The target was the small subunit of an assimilatory NAD(P)H nitrite reductase from Paenibacillaceae. Its binding site spanned strands and loops, where a patch of nonpolar side chains lay among acidic and basic ones.

Target sequence: MLHPVAEQLVCFYEIGNIDDFPKKVGRVVCVEETEVALFRLDDDQFYAVANRNPHPRGGTLVDGIVSDLFLYDPLYDWKISLVDGTVQAPDRGQVEVYPVVVEGKTVKLGLPACDNFLS

Starting design, a helical minibinder of 66 residues: MKKELKELIDKAYNILKEMEGPTLEEAYKALKNIIIKKLGPEEFSENALELWKEFKEKTKDIVKDQ

This is the structural model for those sequences.
């Protein structure tokens, strides 16, 4: 029962158009009760992380400061990689990251959505 | 220091001063919102680390611990 397959199915949800997302400013996206902080960088690449601060005091990440491929947390001064969700030394932590795909002008967010296809 | 940014820091400070016991998060959002409204999100992003460092120091006596 507890030997899941090594890969997890990912479902992509259309969340908007490129033009809906200003560069370097986070936007909250809620899909299937998952709250995600989405960031558009200077090139047309997007990064998505769970909108839950990994710091013990909690909070959200969407208001963080984007610089290069890092998200800087203004409340606790943690530096978090947007690529893999790791909190950079000397701090420790992890944030879940989600794939984002852009097709034409359509932005799609990937979530682990395979609860079941049938009831 | 950049005159426009200094002026916006002072404006954000005045907003925060009118609040009863503002939190660190409220201070950050006040600064962020004013800069974005006046100069746009890219200008905020390019200066945010420096601006927040300065504003955090400027407001330390009126911001409550979280």

All structures and outcomes described here were computed predictions, and none was measured in an experiment. Each trial altered the best design so far, called the baseline, and every replacement was made in the binder.

## Trial 1: positions 28 and 45

Tyr28Ile, in helix 2, removed a ring that lay against target Asp63, Ile65 and Pro74 and hydrogen-bonded to the Asp63 backbone. Ser45Ala, in helix 3, replaced a serine that touched target Lys24 and bonded to the Val66 backbone. Versus the baseline, the variant was predicted to be the weaker binder. Both hydrogen bonds and position 28's contact with Ile65 disappeared, losses that may have outweighed gains elsewhere in this particular design.

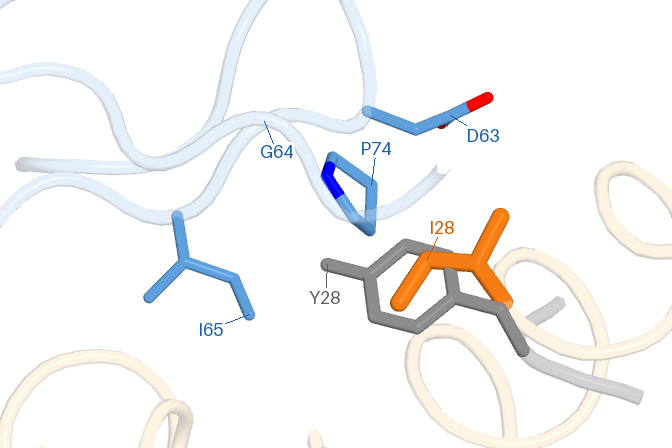
Tyr28Ile beside target Asp63, Ile65 and Pro74, with the old side chain gray, the new one orange and target residues blue. Throughout, dashed lines are the polar contacts of just the one model drawn; the text counts only contacts that most of the models share.

## Trial 2: positions 32, 41 and 42

Lys32Arg changed a helix 2 salt-bridge partner of target Asp63. In helix 3, Pro41Arg replaced a contact with target Val25, and Glu42Ser a glancing one with Lys23. For predicted binding, the set was harmful. No reliable pose emerged, leaving the cause open.

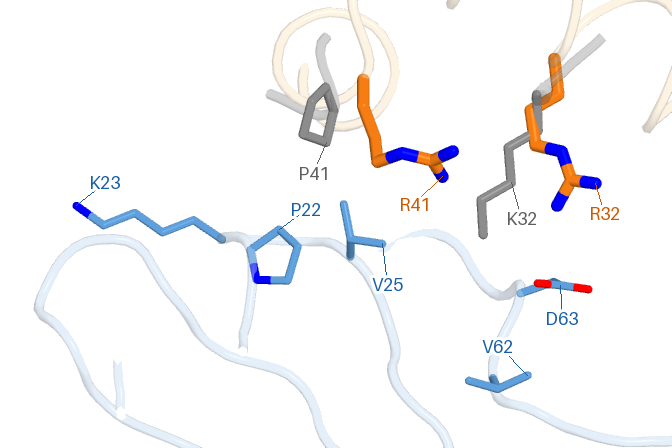
Pro41Arg and Lys32Arg near target Pro22, Val25 and Asp63.

## Trial 3: positions 25, 41 and 52

Glu25Arg and Pro41Glu changed residues resting on target Leu75 and Val25, respectively. Trp52Tyr replaced a helix 3 indole that lay on target Pro74 and bonded to its backbone. The computed verdict was strongly unfavorable, and the binder could not be placed with confidence. A smaller ring may have covered the proline poorly, but its effect was not isolated.

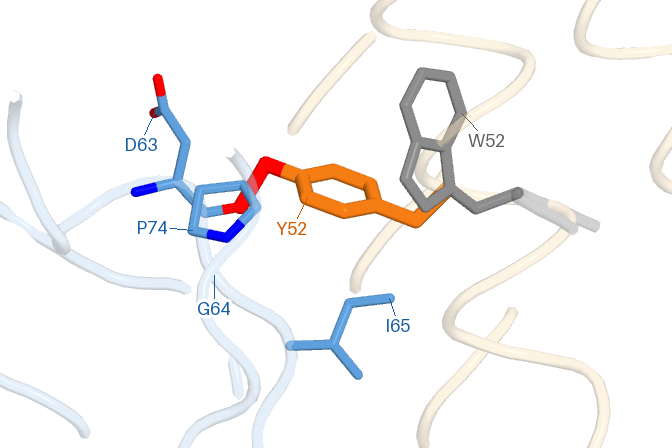
Trp52Tyr beside target Ile65 and Pro74.

## Trial 4: positions 28, 29 and 66

Tyr28Lys replaced the ring over target Asp63, Ile65 and Pro74, Lys29Gln removed a charge paired with Asp63, and Gln66Leu changed the terminal residue, which grazed target Arg57. The modelled grip was greatly loosened, and no dependable pose remained. Putting charge near nonpolar surface while surrendering a salt bridge was a plausible cause.

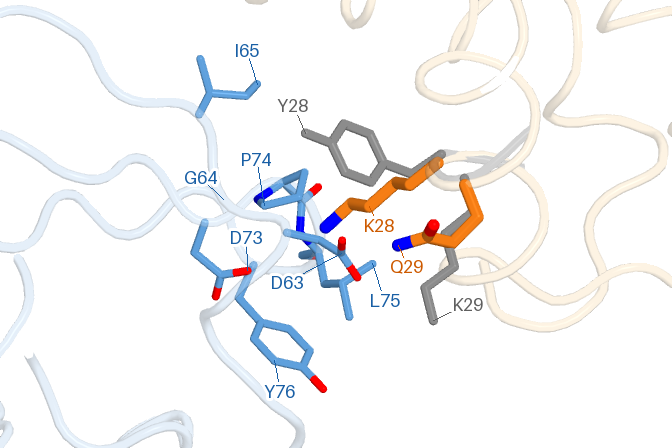
Tyr28Lys and Lys29Gln, overlaid on the baseline pose, near target Asp63, Ile65 and Pro74.

## Trial 5: positions 11, 21 and 41

Lys11Glu in helix 1 and Gly21Asn in a loop changed residues without lasting target contacts, while Pro41Val changed one against target Val25. With these in place, the target was predicted to be engaged about as well as by the baseline, which was retained. Binder Val41 still met Val25, suggesting that one small nonpolar residue could stand in for another.

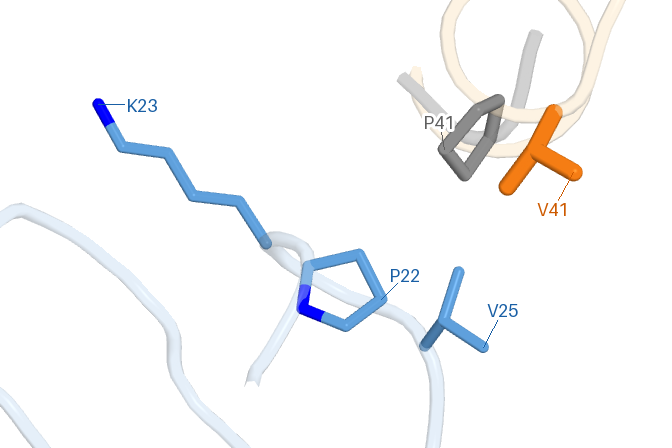
Pro41Val beside target Pro22, Lys23 and Val25.

## Trial 6: positions 42, 45 and 56

Glu42Met, Ser45Pro and Lys56Trp all fell in helix 3. The glutamate had brushed target Lys23, the serine had met Lys24 and the Val66 backbone, and the lysine had paired with Asp77. Against the baseline, this was a far weaker binder in the prediction, with an uncertain pose. Proline may have distorted the helix, and tryptophan could not supply the salt bridge.

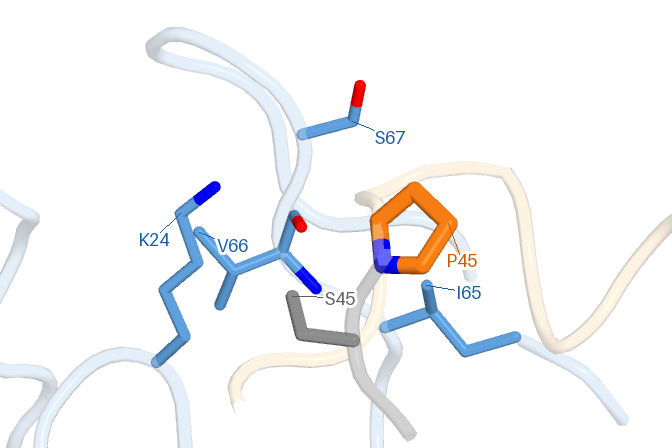
Ser45Pro, overlaid on the baseline pose, near target Lys24 and Val66.

## Trial 7: positions 25, 28 and 42

Glu25Asp shortened the side chain on target Leu75, Tyr28His changed the ring over Asp63, Ile65 and Pro74, and Glu42Arg reversed a charge near target Lys23. For modelled binding, the combination was very harmful. No trustworthy pose was found, though reduced nonpolar contact from helix 2 may have contributed.

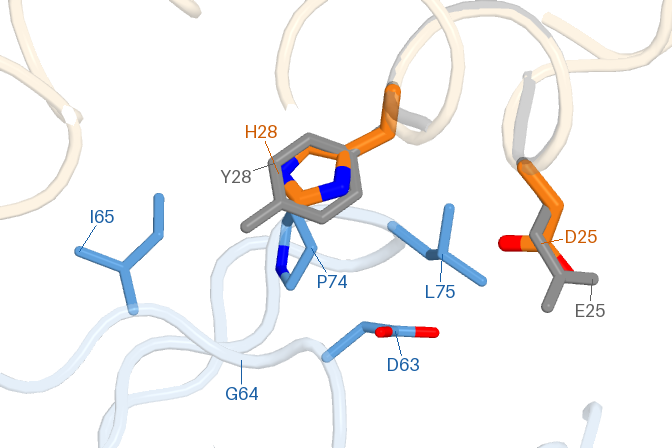
Tyr28His and Glu25Asp, overlaid on the baseline pose, near target Asp63, Pro74 and Leu75.

## Trial 8: positions 28, 41 and 48

Tyr28Leu replaced the same ring, while Pro41Phe and Ala48Phe enlarged residues lying against target Val25 and Ile65, respectively. The predicted binding verdict was strongly unfavorable. The pose was unresolved, but a phenyl ring in the space of an alanine methyl group could have crowded the interface.

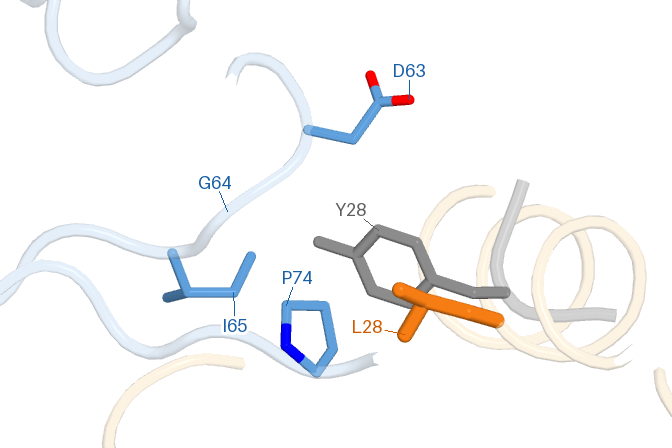
Tyr28Leu beside target Asp63, Ile65 and Pro74.

## Trial 9: positions 3, 45 and 49

The binder was altered by Lys3Ile, which lay outside the interface, Ser45Tyr, at the contact with target Lys24 and Val66, and Leu49Pro, at the contact with target Ile65 and Tyr72. Its computed grip was greatly loosened, with no settled pose. Proline probably sacrificed the leucine's packing and disturbed helix 3, although the bulky tyrosine may also have interfered.

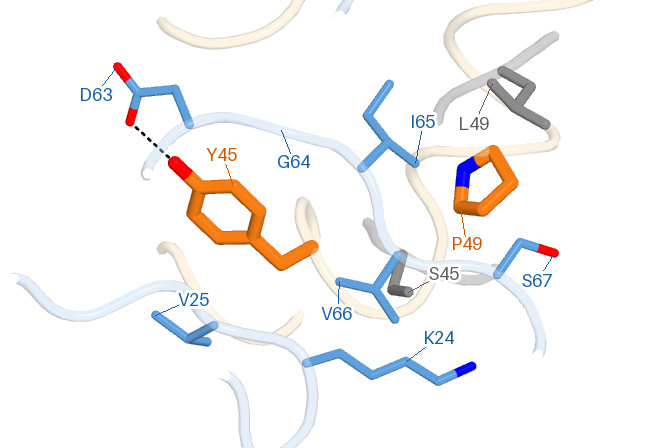
Ser45Tyr and Leu49Pro near target Lys24, Ile65 and Val66.

## Trial 10: positions 28, 34 and 44

Tyr28Ile again removed the ring over target Asp63, Ile65 and Pro74, now with Ile34Leu and Phe44Trp at positions lacking steady contacts. The target was predicted to be engaged better than by the baseline, and all three replacements were carried forward.

Binder Ile28 rested on target Asp63 and Pro74, and Trp44 lightly touched Val25 and Ile65. Binder Glu25 gained a hydrogen bond to target Thr60, Lys29 settled against Asp63, and Ile36 took over the Val25 contact from Pro41. Since Tyr28Ile had also appeared in a poorer variant, its companions probably mattered, perhaps by adjusting how the helices sat.

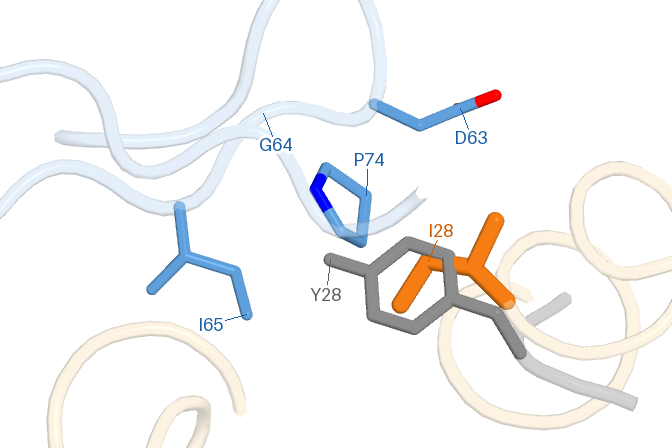
Tyr28Ile among target Asp63, Gly64, Ile65 and Pro74.

## Trial 11: positions 24, 41 and 46

Leu24Arg changed a helix 2 residue on target Leu75, Pro41Glu one now on target Pro22, and Glu46Asp one with no regular partner. Versus the baseline, the variant was the stronger predicted binder, and it became the new baseline.

Binder Arg24 kept the Leu75 contact, bonded to the target Pro74 backbone and formed a salt bridge with Asp77. Binder Glu41 lay against target Pro22 and Val25 and paired with Arg27. Both residues thus combined packing with a complementary charge, which probably outweighed the loss of the binder's Ile36 contact and Trp52 hydrogen bond. Pro41Glu had also been present in trial 3, so it did not guarantee a gain.

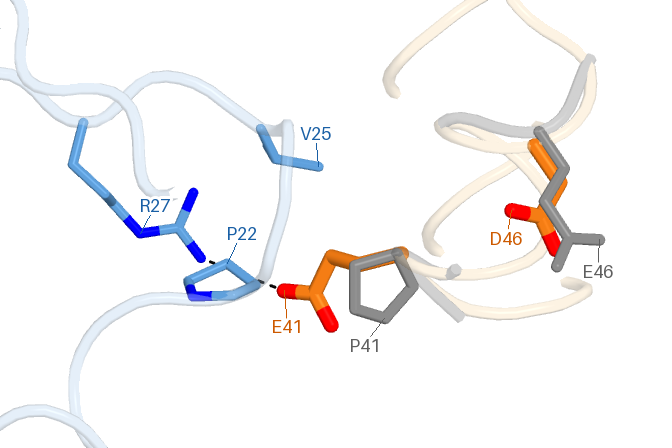
Pro41Glu and Glu46Asp with target Pro22, Val25 and Arg27.

## Trial 12: positions 25, 28 and 65

Glu25Asn changed a residue lying on target Leu75, close to the like charge of Asp63. Ile28Val trimmed the contact with target Asp63 and Pro74, and Asp65Asn altered a tail residue grazing target Arg57. For predicted binding, these were very harmful, and no reliable pose resulted. Shorter side chains may have cost more in packing than any relief of repulsion returned.

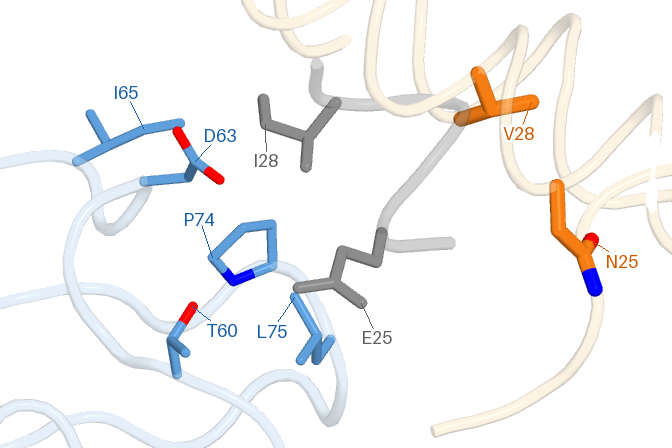
Ile28Val and Glu25Asn, overlaid on the baseline pose, near target Asp63, Pro74 and Leu75.

## Trial 13: positions 25, 32 and 41

Glu25Lys reversed the charge beside target Leu75, while Lys32Phe and Glu41Tyr replaced the salt-bridge partners of target Asp63 and Arg27. The computed verdict was strongly unfavorable. Both rings found target Val25, and Tyr41 also met Pro22, but binder Lys25 made only faint contacts and Ile28 left Asp63. Aromatic packing apparently failed to compensate for the lost charge pairs and looser helix 2 contacts.

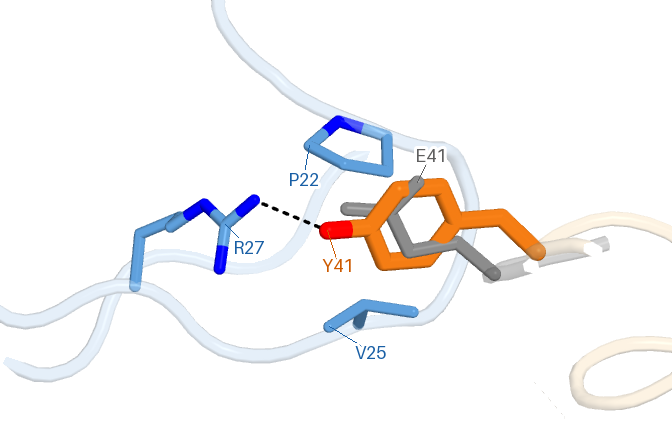
Glu41Tyr beside target Pro22, Val25 and Arg27.

## Trial 14: positions 38 and 45

The binder was altered by Lys38Glu, at a helix 2 position without steady contacts, and Ser45Ala, where the serine rested on target Lys24. Its predicted grip was tightened, and both replacements entered the baseline.

Binder Glu38 found no stable partner, and Ala45 only skimmed target Lys23, Lys24 and Val25, so contacts did not explain the gain. Alanine's preference for helices or a more negative charge may have helped. Unlike in trial 1, the serine had no hydrogen bond to the target to lose.

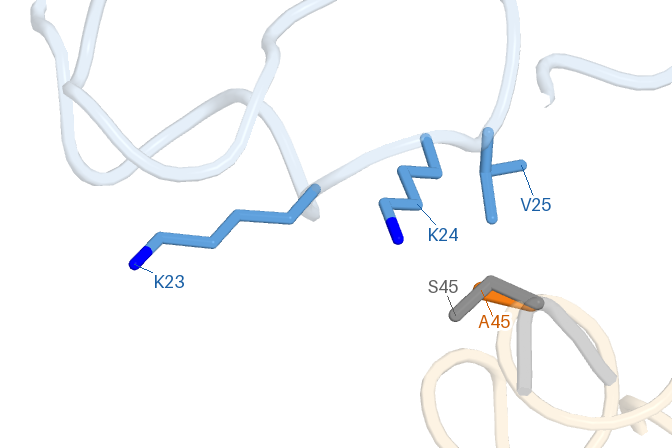
Ser45Ala beside target Lys23, Lys24 and Val25.

## Trial 15: positions 25, 49 and 65

Glu25Gln neutralized the residue on target Leu75, Leu49Ile reshaped the one on Ile65 and Tyr72, and Asp65Thr changed the tail near target Arg57. With these in place, modelled engagement was far worse than with the baseline. Binder Gln25 and Thr65 kept their predecessors' contacts, but Ile49 lost Tyr72 and merely brushed target Ile65 and Ser67. This pointed to side-chain shape at position 49, although the lost negative charges could also have mattered.

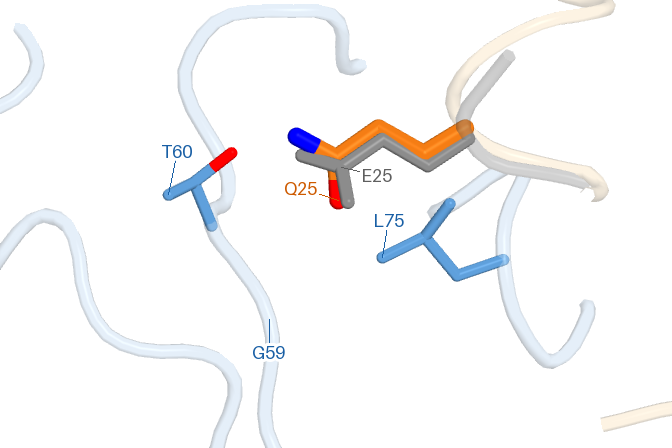
Glu25Gln beside target Thr60 and Leu75.

## Trial 16: positions 24, 28 and 35

Arg24Leu and Ile28Tyr restored starting residues, where arginine had met target Pro74, Leu75 and Asp77, and isoleucine Asp63 and Pro74. Ile35Val changed a residue without lasting contacts. Relative to the baseline, the variant was predicted to bind more weakly.

Binder Tyr28 and Trp52 regained their hydrogen bonds, and Asp46 paired with target Lys24. However, Leu24 retained only Leu75, and binder Lys29 and Gln66 lost packing. Losing the arginine's polar interactions may have outweighed the gains.

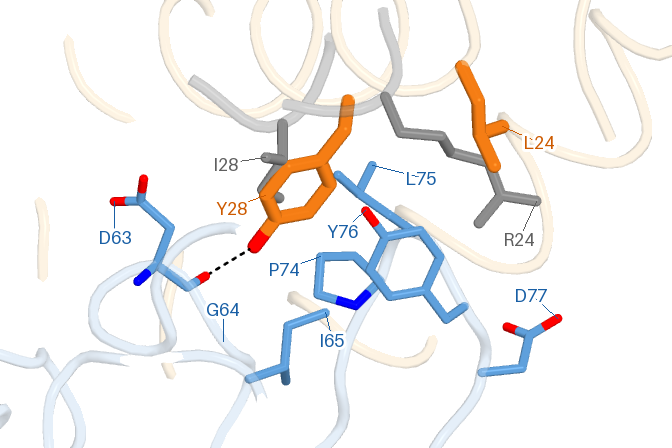
Ile28Tyr and Arg24Leu near target Asp63, Pro74, Leu75 and Asp77.

## Trial 17: positions 32, 41 and 49

Lys32Gly and Glu41Leu removed the charges paired with target Asp63 and Arg27, and Leu49Val shortened the residue on target Ile65 and Tyr72. For computed binding, the set was very harmful. The binder had no well-defined placement, plausibly because both contacting helices lost anchors at once.

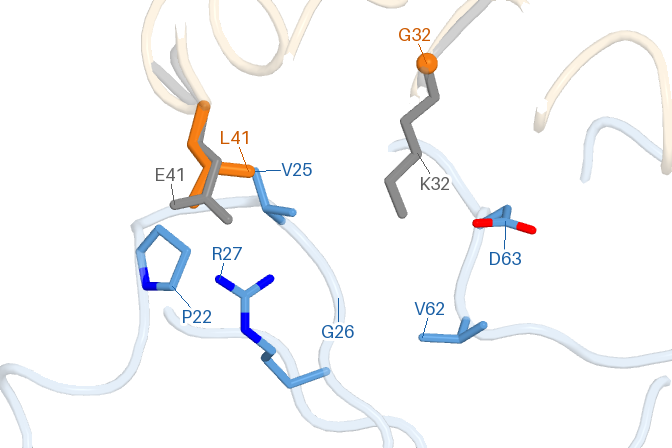
Glu41Leu and Lys32Gly, overlaid on the baseline pose, near target Val25, Arg27 and Asp63.

## Trial 18: positions 24, 49 and 52

Arg24Gln replaced the partner of target Pro74, Leu75 and Asp77. Leu49Phe and Trp52Arg changed residues that shared target Ile65 and also touched Tyr72 and Pro74, respectively. The predicted verdict was strongly unfavorable.

Binder Gln24 kept only Leu75, whereas Phe49 and Arg52 preserved the old contacts, and Arg52 added bonds to target Asp77 and the Asp73 backbone. Despite other new contacts, binder Ile28 lost its packing and Glu41 its salt bridge, suggesting that the helices had shifted to a poorer fit.

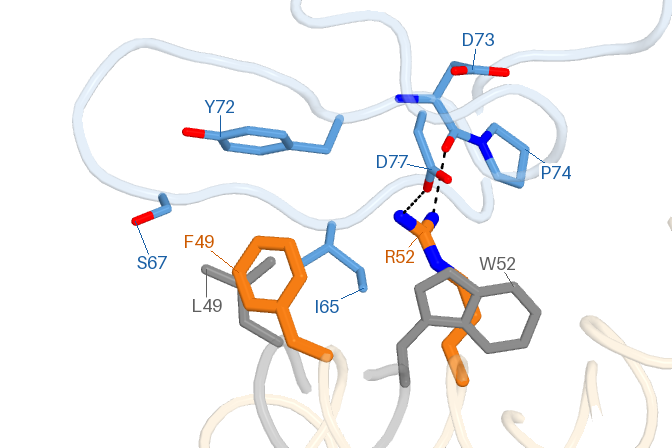
Trp52Arg and Leu49Phe near target Ile65, Tyr72, Pro74 and Asp77.

## The resulting design

The best design was that of trial 14, predicted to bind far better than the start. It carried Leu24Arg, Tyr28Ile, Ile34Leu, Lys38Glu, Pro41Glu, Phe44Trp, Ser45Ala and Glu46Asp.

Final sequence: MKKELKELIDKAYNILKEMEGPTREEAIKALKNLIIKELGEEEWADNALELWKEFKEKTKDIVKDQ

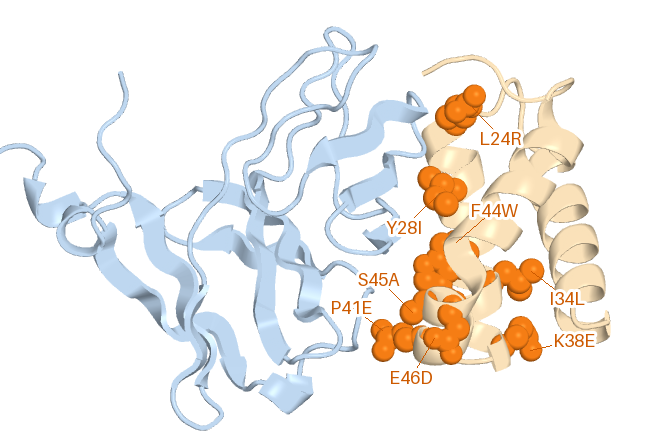
The final complex, with the target pale blue, the binder pale orange and side chains differing from the start as orange spheres.

The predictions favored a closely fitted nonpolar center, with binder Ile28 on target Pro74, a small Ala48 on Ile65, Leu49 on Ile65 and Tyr72, and a broad Trp52 on Ile65 and Pro74. Around it they favored complementary charges: binder Lys29 and Lys32 for target Asp63, binder Arg24 and Lys56 for target Asp77, and binder Glu41 for target Arg27. Binder Arg24, Glu25 and Gln66 also covered target Leu75.

Changes to avoid, by these predictions, included removing those charge pairs, placing proline at position 45 or 49, and enlarging Ala48. Every variant that replaced binder Glu25, Leu49 or Trp52 also fared far worse. Because replacements always came in groups, these preferences were better supported as a pattern than as rules for single residues.